A nanobody against a GRAM domain-containing protein

Our target was a GRAM domain-containing protein from the Bacteroidota/Chlorobiota group.

Target sequence: MSSVPFDLPDINGGLTEIKGLIFLDDEFLVIEFETAFLGEFGKEQKTVKIEPAAISQIHLDQGFIRDIISIRPKKTDLLDAIPGSHLGELRLKVWRNRRPLAARLVRDVQATMNRA

Starting nanobody, numbered sequentially along the chain: EVQLQASGGGLVQAGGSLRLSCAASGRTLSDLTTAWFRQAPGKEREFVTAIKPFSGNTSYTDSVKGRFTISRDNAKNTVYLEMNSLKPEDTAVYYCATGEDEEVDDARKWFAYEYWGQGTQVTVSS

Co-folded model of the target and the binder:
């Protein structure tokens, strides 16, 4: 099983770090992440599962150093457990060297959305 | 694409031994950090041990030091976890995972690993 490592480095002025894995299993787009203050304190692991049928849009925005996996669910409350969502959009930062993994994930989710 | 196949789990009495295998295809494990993680029902995934590429340097969580040994057989492209003196608290699903050496700054961080095996159940009865 392959997964895409991501981070959200700009939470709480950079003092709170969100790092995790995003992957597609047989039923869900799964987002597993860890929150930590200053990278070390108050560590918590959380999992959010989103049915592909509940996603309105997913795409990969390619950048020079960082790519962004952008996810818009049909109902914005599906993102409530994930810090850093804004205006119904979740933007996961991915290093460019993992672009093939990120691109494959996005294609697979889009294909699954279309079957539902 | 890296595919990982974890095997060797089972039911064993306390004090017993098991050897887990993580066989890889698509990439050579001598170029990757390989780790074992475990997850018991109702608990968070925890780091067990890792082996670095090239150097073969190993690390272990404190609760398994002296009882568990990680090793790599480059000819078989397989990483092993030898588990001795097993305790009921070792009961969990064991997962192997790999990641690029430069991306895995801290081998204990599960979110740095790109590829995961399906897991193998280890059950230690008292």
């Amino acid at each position: 099983m392959s997964s895409v490592p991501f981070d959200l480095p700009d939470i709480n002025g950079g003092l709170t770090e969100i790092k995790g894995l995003i992957f597609l299993d047989d039923e869900f787009l799964v987002i597993e992440f860890e929150t930590a203050f200053l990278g070390e304190f108050g560590k918590e692991q959380k999992t959010v599962k989103i049915e592909p049928a509940a996603i309105s849009q997913i795409h990969l925005d390619q950048g020079f150093i960082r790519d962004i996996i952008s996810i818009r669910p049909k109902k914005t409350d599906l993102l409530d457990a994930i810090p850093g969502s804004h205006l119904g959009e979740l933007r996961l930062k991915v290093w460019r060297n993992r672009r093939p993994l990120a691109a494959r994930l996005v294609r697979d989710v889009q294909a699954t959305m279309n079957r539902a | 694409e890296v595919q990982l196949q974890a095997s060797g789990g089972g039911l064993v009495q306390a004090g017993g031994s098991l050897r887990l295998s993580c066989a890889a295809s698509g990439r050579t494990l001598s170029d990757l950090t390989t780790a074992w993680f475990r997850q018991a029902p109702g608990k968070e995934r925890e780091f067990v041990t890792a082996i670095k590429p090239f150097s073969g340097n190993t690390s272990y969580t404190d609760s398994v030091k002296g009882r568990f040994t990680i090793s790599r057989d480059n000819a078989k492209n397989t990483v092993y976890l030898e588990m001795n003196s097993l305790k009921p608290e070792d009961t969990a699903v064991y997962y192997c995972a790999t990641g690029e050496d430069e991306e895995v700054d801290d081998a204990r961080k599960w979110f740095a690993y790109e590829y995961w095996g399906q897991g193998t159940q280890v059950t230690v009865s008292s």

Every structure and binding effect I describe, however plausible, was computed rather than measured.

The first mutant carried E103→F in the binder's CDR3, where the glutamate hydrogen-bonded to target N97 and rested against R98. Introducing it left predicted affinity about the same. The phenylalanine lay against target W95, N97 and R98, so added packing may have offset the lost hydrogen bond. The starting design remained our reference, the best so far.

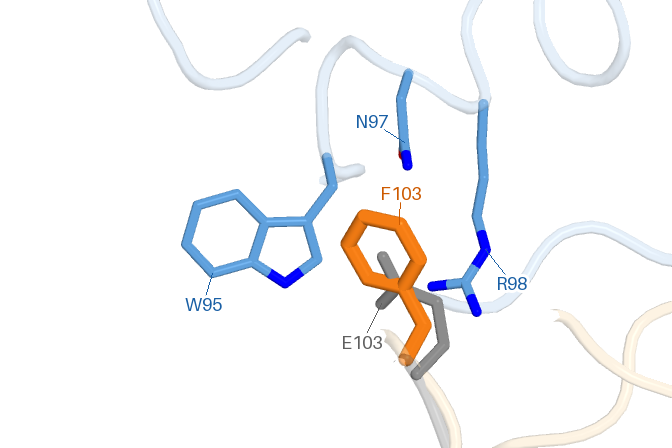
E103→F beside target W95, N97 and R98, with the old side chain gray, the new one orange and target residues blue. Each close-up shows one of several predicted models, with close polar atoms joined by dashes; the discussion ignores those that don't recur across predictions.

Next came E114→K, also in CDR3. This glutamate hydrogen-bonded through its backbone to target S3, touched P5, R98 and L101, and formed a salt bridge with R98. With the reference as the baseline, predicted affinity fell sharply. No reliable pose emerged, but a positive charge facing that arginine would plausibly turn attraction into repulsion.

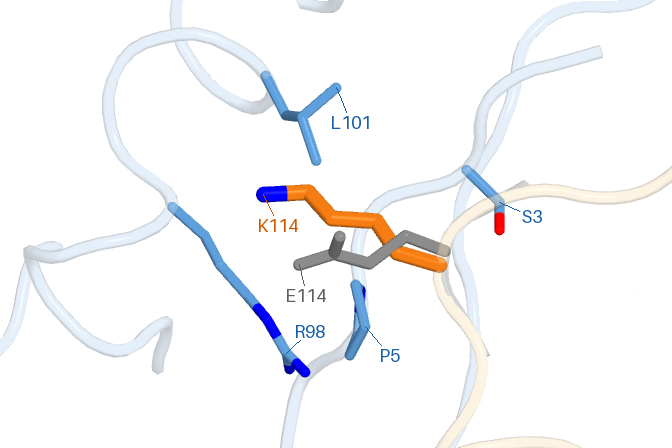
E114→K overlaid on the earlier pose, with target S3, P5, R98 and L101.

Y115→L changed the neighboring CDR3 tyrosine, which lay against target S2 and L101. If I had to sum up the prediction in a word, it would be worse. Leucine touched target M1 instead. Binder E1 lost its salt bridge to target R104, and binder Y113 and E114 lost hydrogen bonding to target S3, suggesting that the ring helped seat the nanobody.

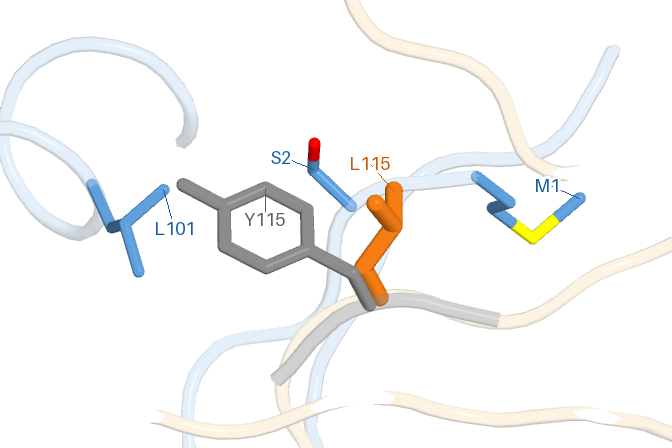
Y115→L with target M1, S2 and L101.

E100→L replaced a CDR3 glutamate that had no stable contact with the target. Introducing it raised predicted affinity, and this mutant became the reference. The leucine settled against target R98, and binder F111 gained contact with target L21. Arginine has a hydrocarbon stem below its charged tip, which may suit a nonpolar neighbor.

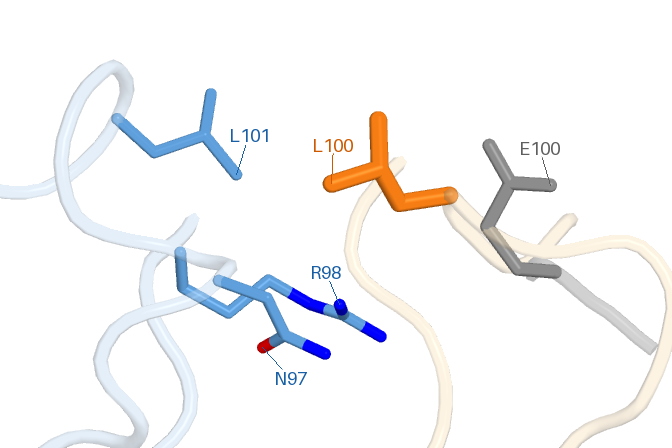
E100→L with target N97, R98 and L101, the old binder overlaid on the new pose.

E114→T returned to the binder glutamate that bonded to target S3, touched P5 and L101, and paired with R98. Against the new reference, it lowered predicted affinity. Threonine kept the backbone hydrogen bonds but lost the packing and the salt bridge. Together with the lysine result, that suggested the glutamate's reach and charge mattered here.

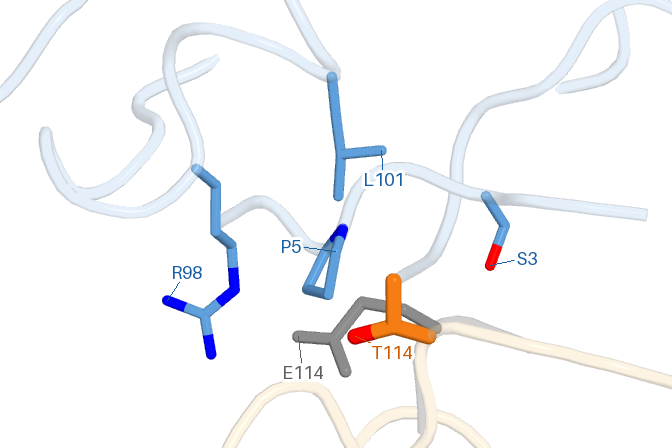
E114→T with target S3, P5, R98 and L101.

The next mutant, K52→R/P53→G/G99→S/V104→L, changed two CDR2 and two CDR3 residues, none in regular contact with the target. In a word, the prediction was better, and all four substitutions passed into the reference. Only S99 reached the target, just grazing R98, while binder F111 lost its contact with target L21. These contacts did not explain the gain, and I cannot credit any single substitution.

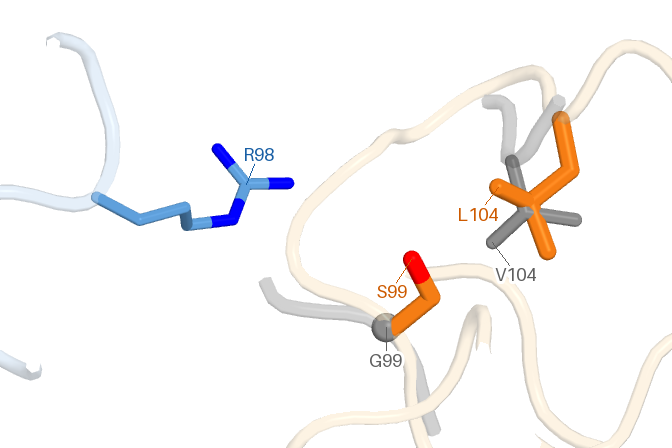
G99→S/V104→L with target R98.

F111→W enlarged a CDR3 ring that sat on target strand residues K19, G20 and E34. Introducing it kept predicted affinity about level, so the reference stood. Tryptophan covered the same residues, and binder K109 no longer sat close to the similarly charged target K43. This patch apparently accepted a larger aromatic without rewarding it.

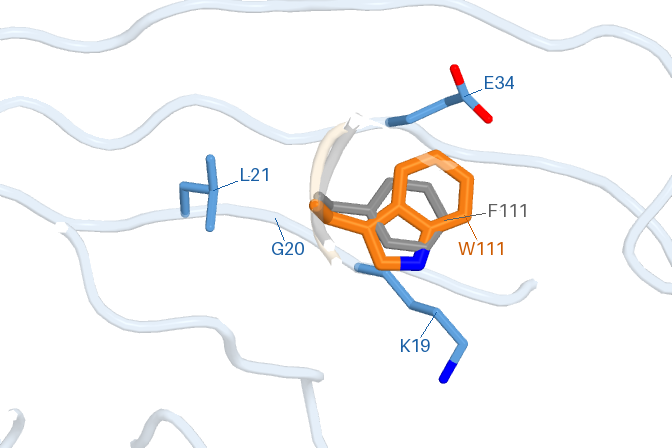
F111→W with target K19, G20, L21 and E34.

Then came L100→M/D101→Q/F111→L/Y115→S, all in CDR3. In the reference, L100 touched target R98 and D101 formed a salt bridge with it, F111 covered target K19, G20 and E34, and Y115 touched target S2. Relative to that baseline, predicted affinity dropped steeply, and the mutant could not be placed with confidence. Losing two rings and a salt bridge could account for that, though this mutant could not separate their effects.

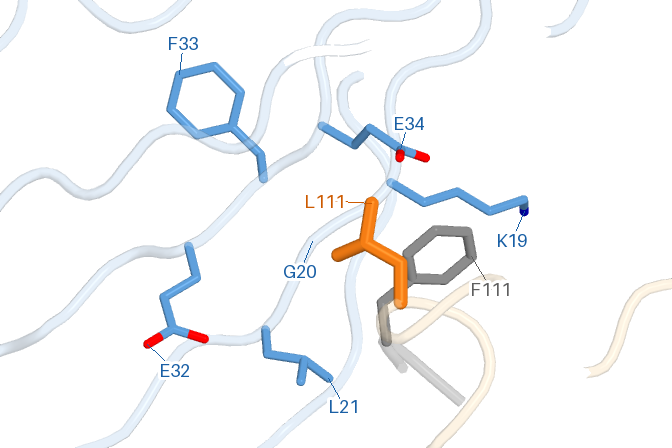
F111→L with target K19, G20, L21, E32, F33 and E34.

D101→Y changed only the binder aspartate paired with target R98. My word for this prediction would be worse. Tyrosine hydrogen-bonded to the backbone of target N97 and lay against N97 and R98, but the salt bridge was gone, and binder L100 and E114 stopped packing against that arginine. The new contacts probably did not repay what the bulky ring disturbed.

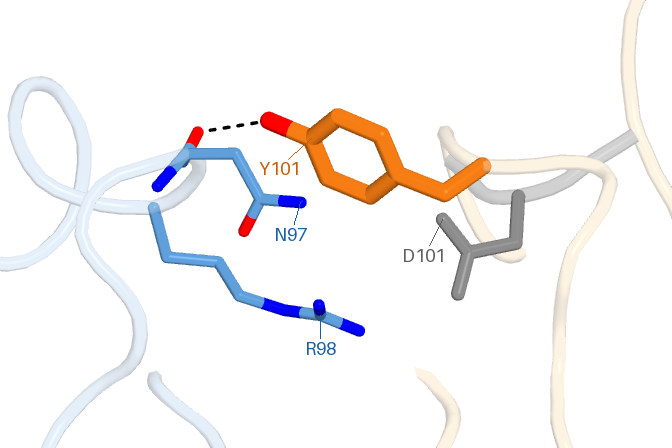
D101→Y with target N97 and R98.

L100→E restored the binder's original glutamate where leucine now leaned on target R98. Introducing it lowered predicted affinity. The glutamate also packed against R98, and binder W110 gained contact with target E34, so the contacts offered no clear explanation. Still, leucine had now been favored in two backgrounds, despite the positive charge nearby.

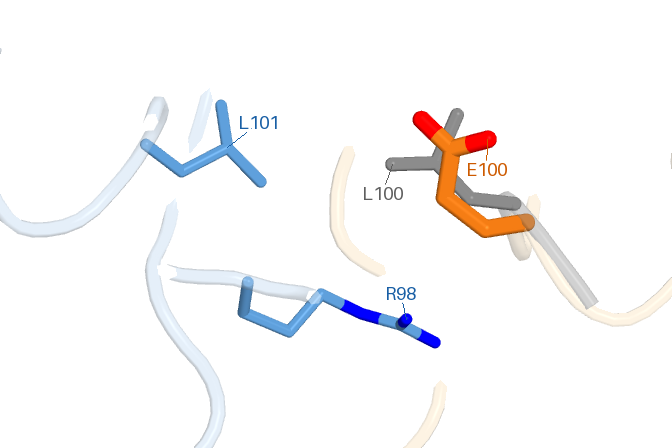
L100→E with target R98 and L101.

S99→A/F111→I/Y113→V/Y115→W altered several CDR3 contacts together. S99 grazed target R98, F111 covered target K19, G20 and E34, the Y113 backbone bonded to target S3, and Y115 touched target S2. Compared with the reference, predicted affinity was far lower, with no dependable pose to inspect. Putting beta-branched side chains in place of two rings may have spoiled the loop's fit, but no substitution was isolated.

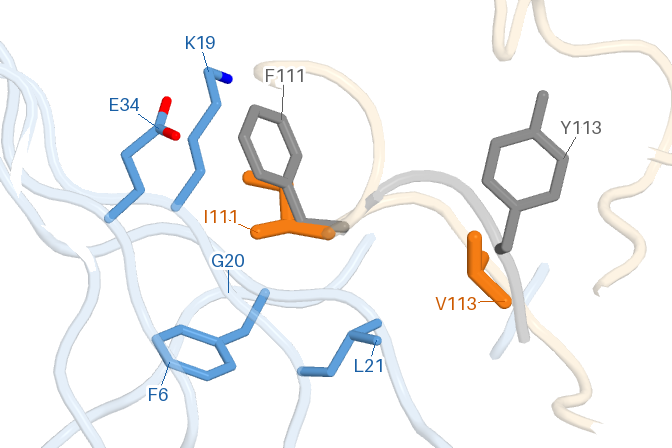
F111→I/Y113→V overlaid on the earlier pose, with target F6, K19, G20, L21 and E34.

Another CDR3 combination was K109→Q/W110→V/Y113→V/E114→Q. K109 sat near target K43, and W110 spread across target G20, L21, E32, F33 and Q45. Binder Y113 and E114 bonded to target S3, with E114 also touching target P5 and L101 and pairing with R98. Summed up briefly, the prediction was much worse. The binding geometry was unresolved; presumably any relief of lysine repulsion was outweighed by lost packing and charge pairing.

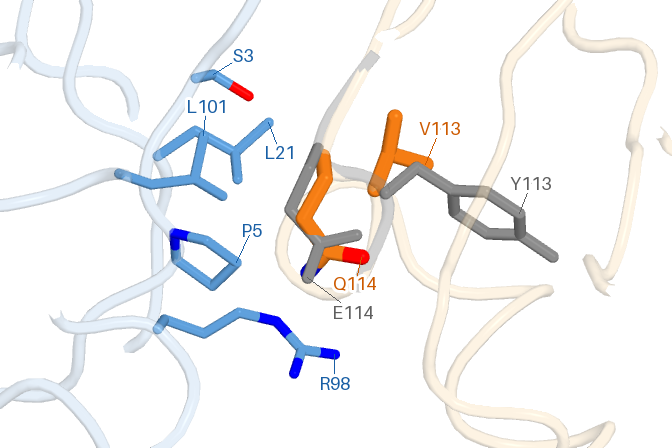
Y113→V/E114→Q overlaid on the earlier pose, with target S3, P5, L21, R98 and L101.

F54→R took us to CDR2 and a phenylalanine with no persistent target contact. Introducing it raised predicted affinity, and the mutant became the reference. The arginine made no lasting contact either, so the interface did not explain the result. An indirect effect on loop shape or overall charge was possible, but that is only a guess.

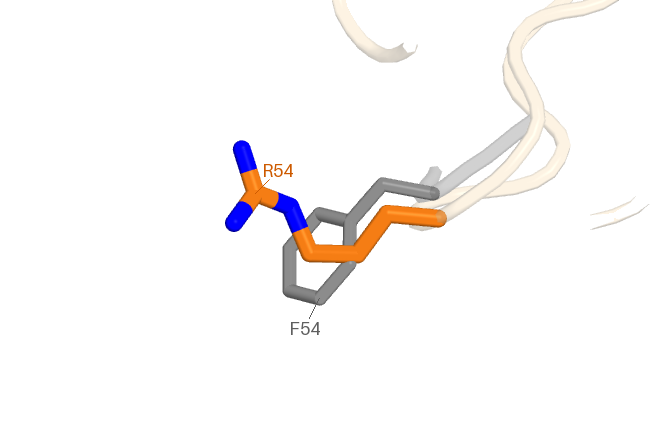
F54→R, with no target residue near enough to be drawn.

W110→S changed just the CDR3 tryptophan lying across target G20, L21, E32, F33 and Q45. With the updated reference as the baseline, predicted affinity fell a long way. There was no trustworthy pose, but a small polar serine probably could not replace the broad face that tryptophan laid on those strands.

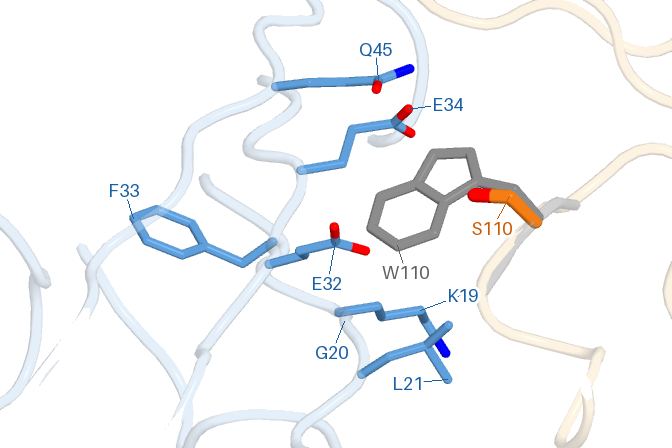
W110→S overlaid on the earlier pose, with target K19, G20, L21, E32, F33, E34 and Q45.

Y113→H exchanged the ring of a CDR3 residue whose backbone hydrogen-bonded to target S3. My short verdict on the prediction would be far worse, and no convincing pose was found. Histidine has the same backbone, so that contact did not explain the loss. Perhaps the tyrosine side chain supported the shape of CDR3 from within the binder.

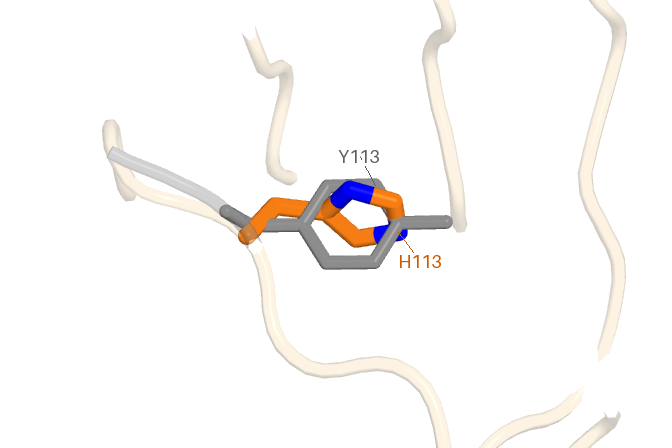
Y113→H overlaid on the earlier pose, with no target residue near enough to be drawn.

F111→L, this time alone, replaced the binder ring resting on target K19, G20 and E34. Introducing it greatly lowered predicted affinity and left the pose uncertain. Since tryptophan had been tolerated, this patch seemed to need a flat aromatic face, which can lie close over a glycine. This substitution might by itself have accounted for the loss in the earlier combination containing it.

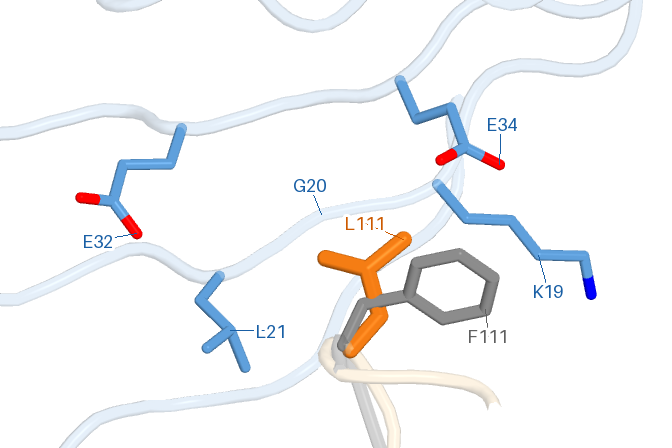
F111→L overlaid on the earlier pose, with target K19, G20, L21, E32 and E34.

The best design overall carried K52→R/P53→G/F54→R/G99→S/E100→L/V104→L. Its interface was modelled with confidence, and it was predicted to bind far better than the starting nanobody.

Final sequence: EVQLQASGGGLVQAGGSLRLSCAASGRTLSDLTTAWFRQAPGKEREFVTAIRGRSGNTSYTDSVKGRFTISRDNAKNTVYLEMNSLKPEDTAVYYCATSLDEELDDARKWFAYEYWGQGTQVTVSS

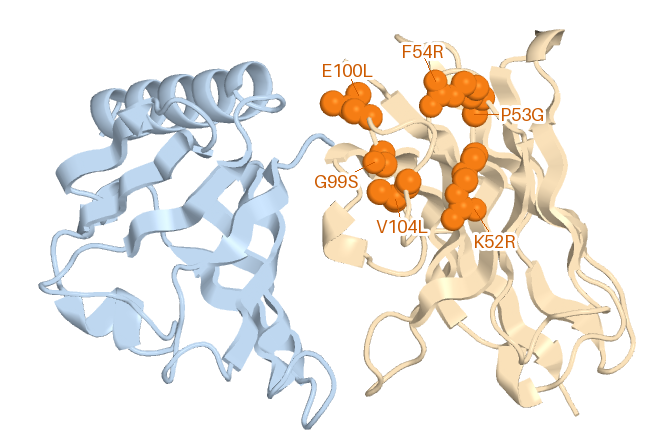
The whole final complex, with the target pale blue, the binder pale orange and side chains that differ from the start as orange spheres.

So what did this target want from a binder? The predictions favored aromatic faces on its strands: tryptophan at binder position 110, and phenylalanine or tryptophan at 111. Around target R98, they favored glutamate at binder position 114, leucine over glutamate at 100, and aspartate over tyrosine at 101, although that aspartate's salt bridge was not among the final contacts. They also favored keeping binder Y113 and Y115 along the target's N-terminus and, for unclear reasons, arginine at binder position 54.

The framework completed the modelled interface, though these positions were never varied. Binder E1 and R45 formed salt bridges with target R104 and E32 respectively, binder E44 bonded to the backbone of target Q45, and binder W116 lay against target M1 and L21.

On these predictions, I would avoid replacing the rings at binder positions 110, 111 and 115 with small or aliphatic side chains, removing or reversing the charge at 114, and assuming that a residue such as Y113 is free to change because only its backbone meets the target.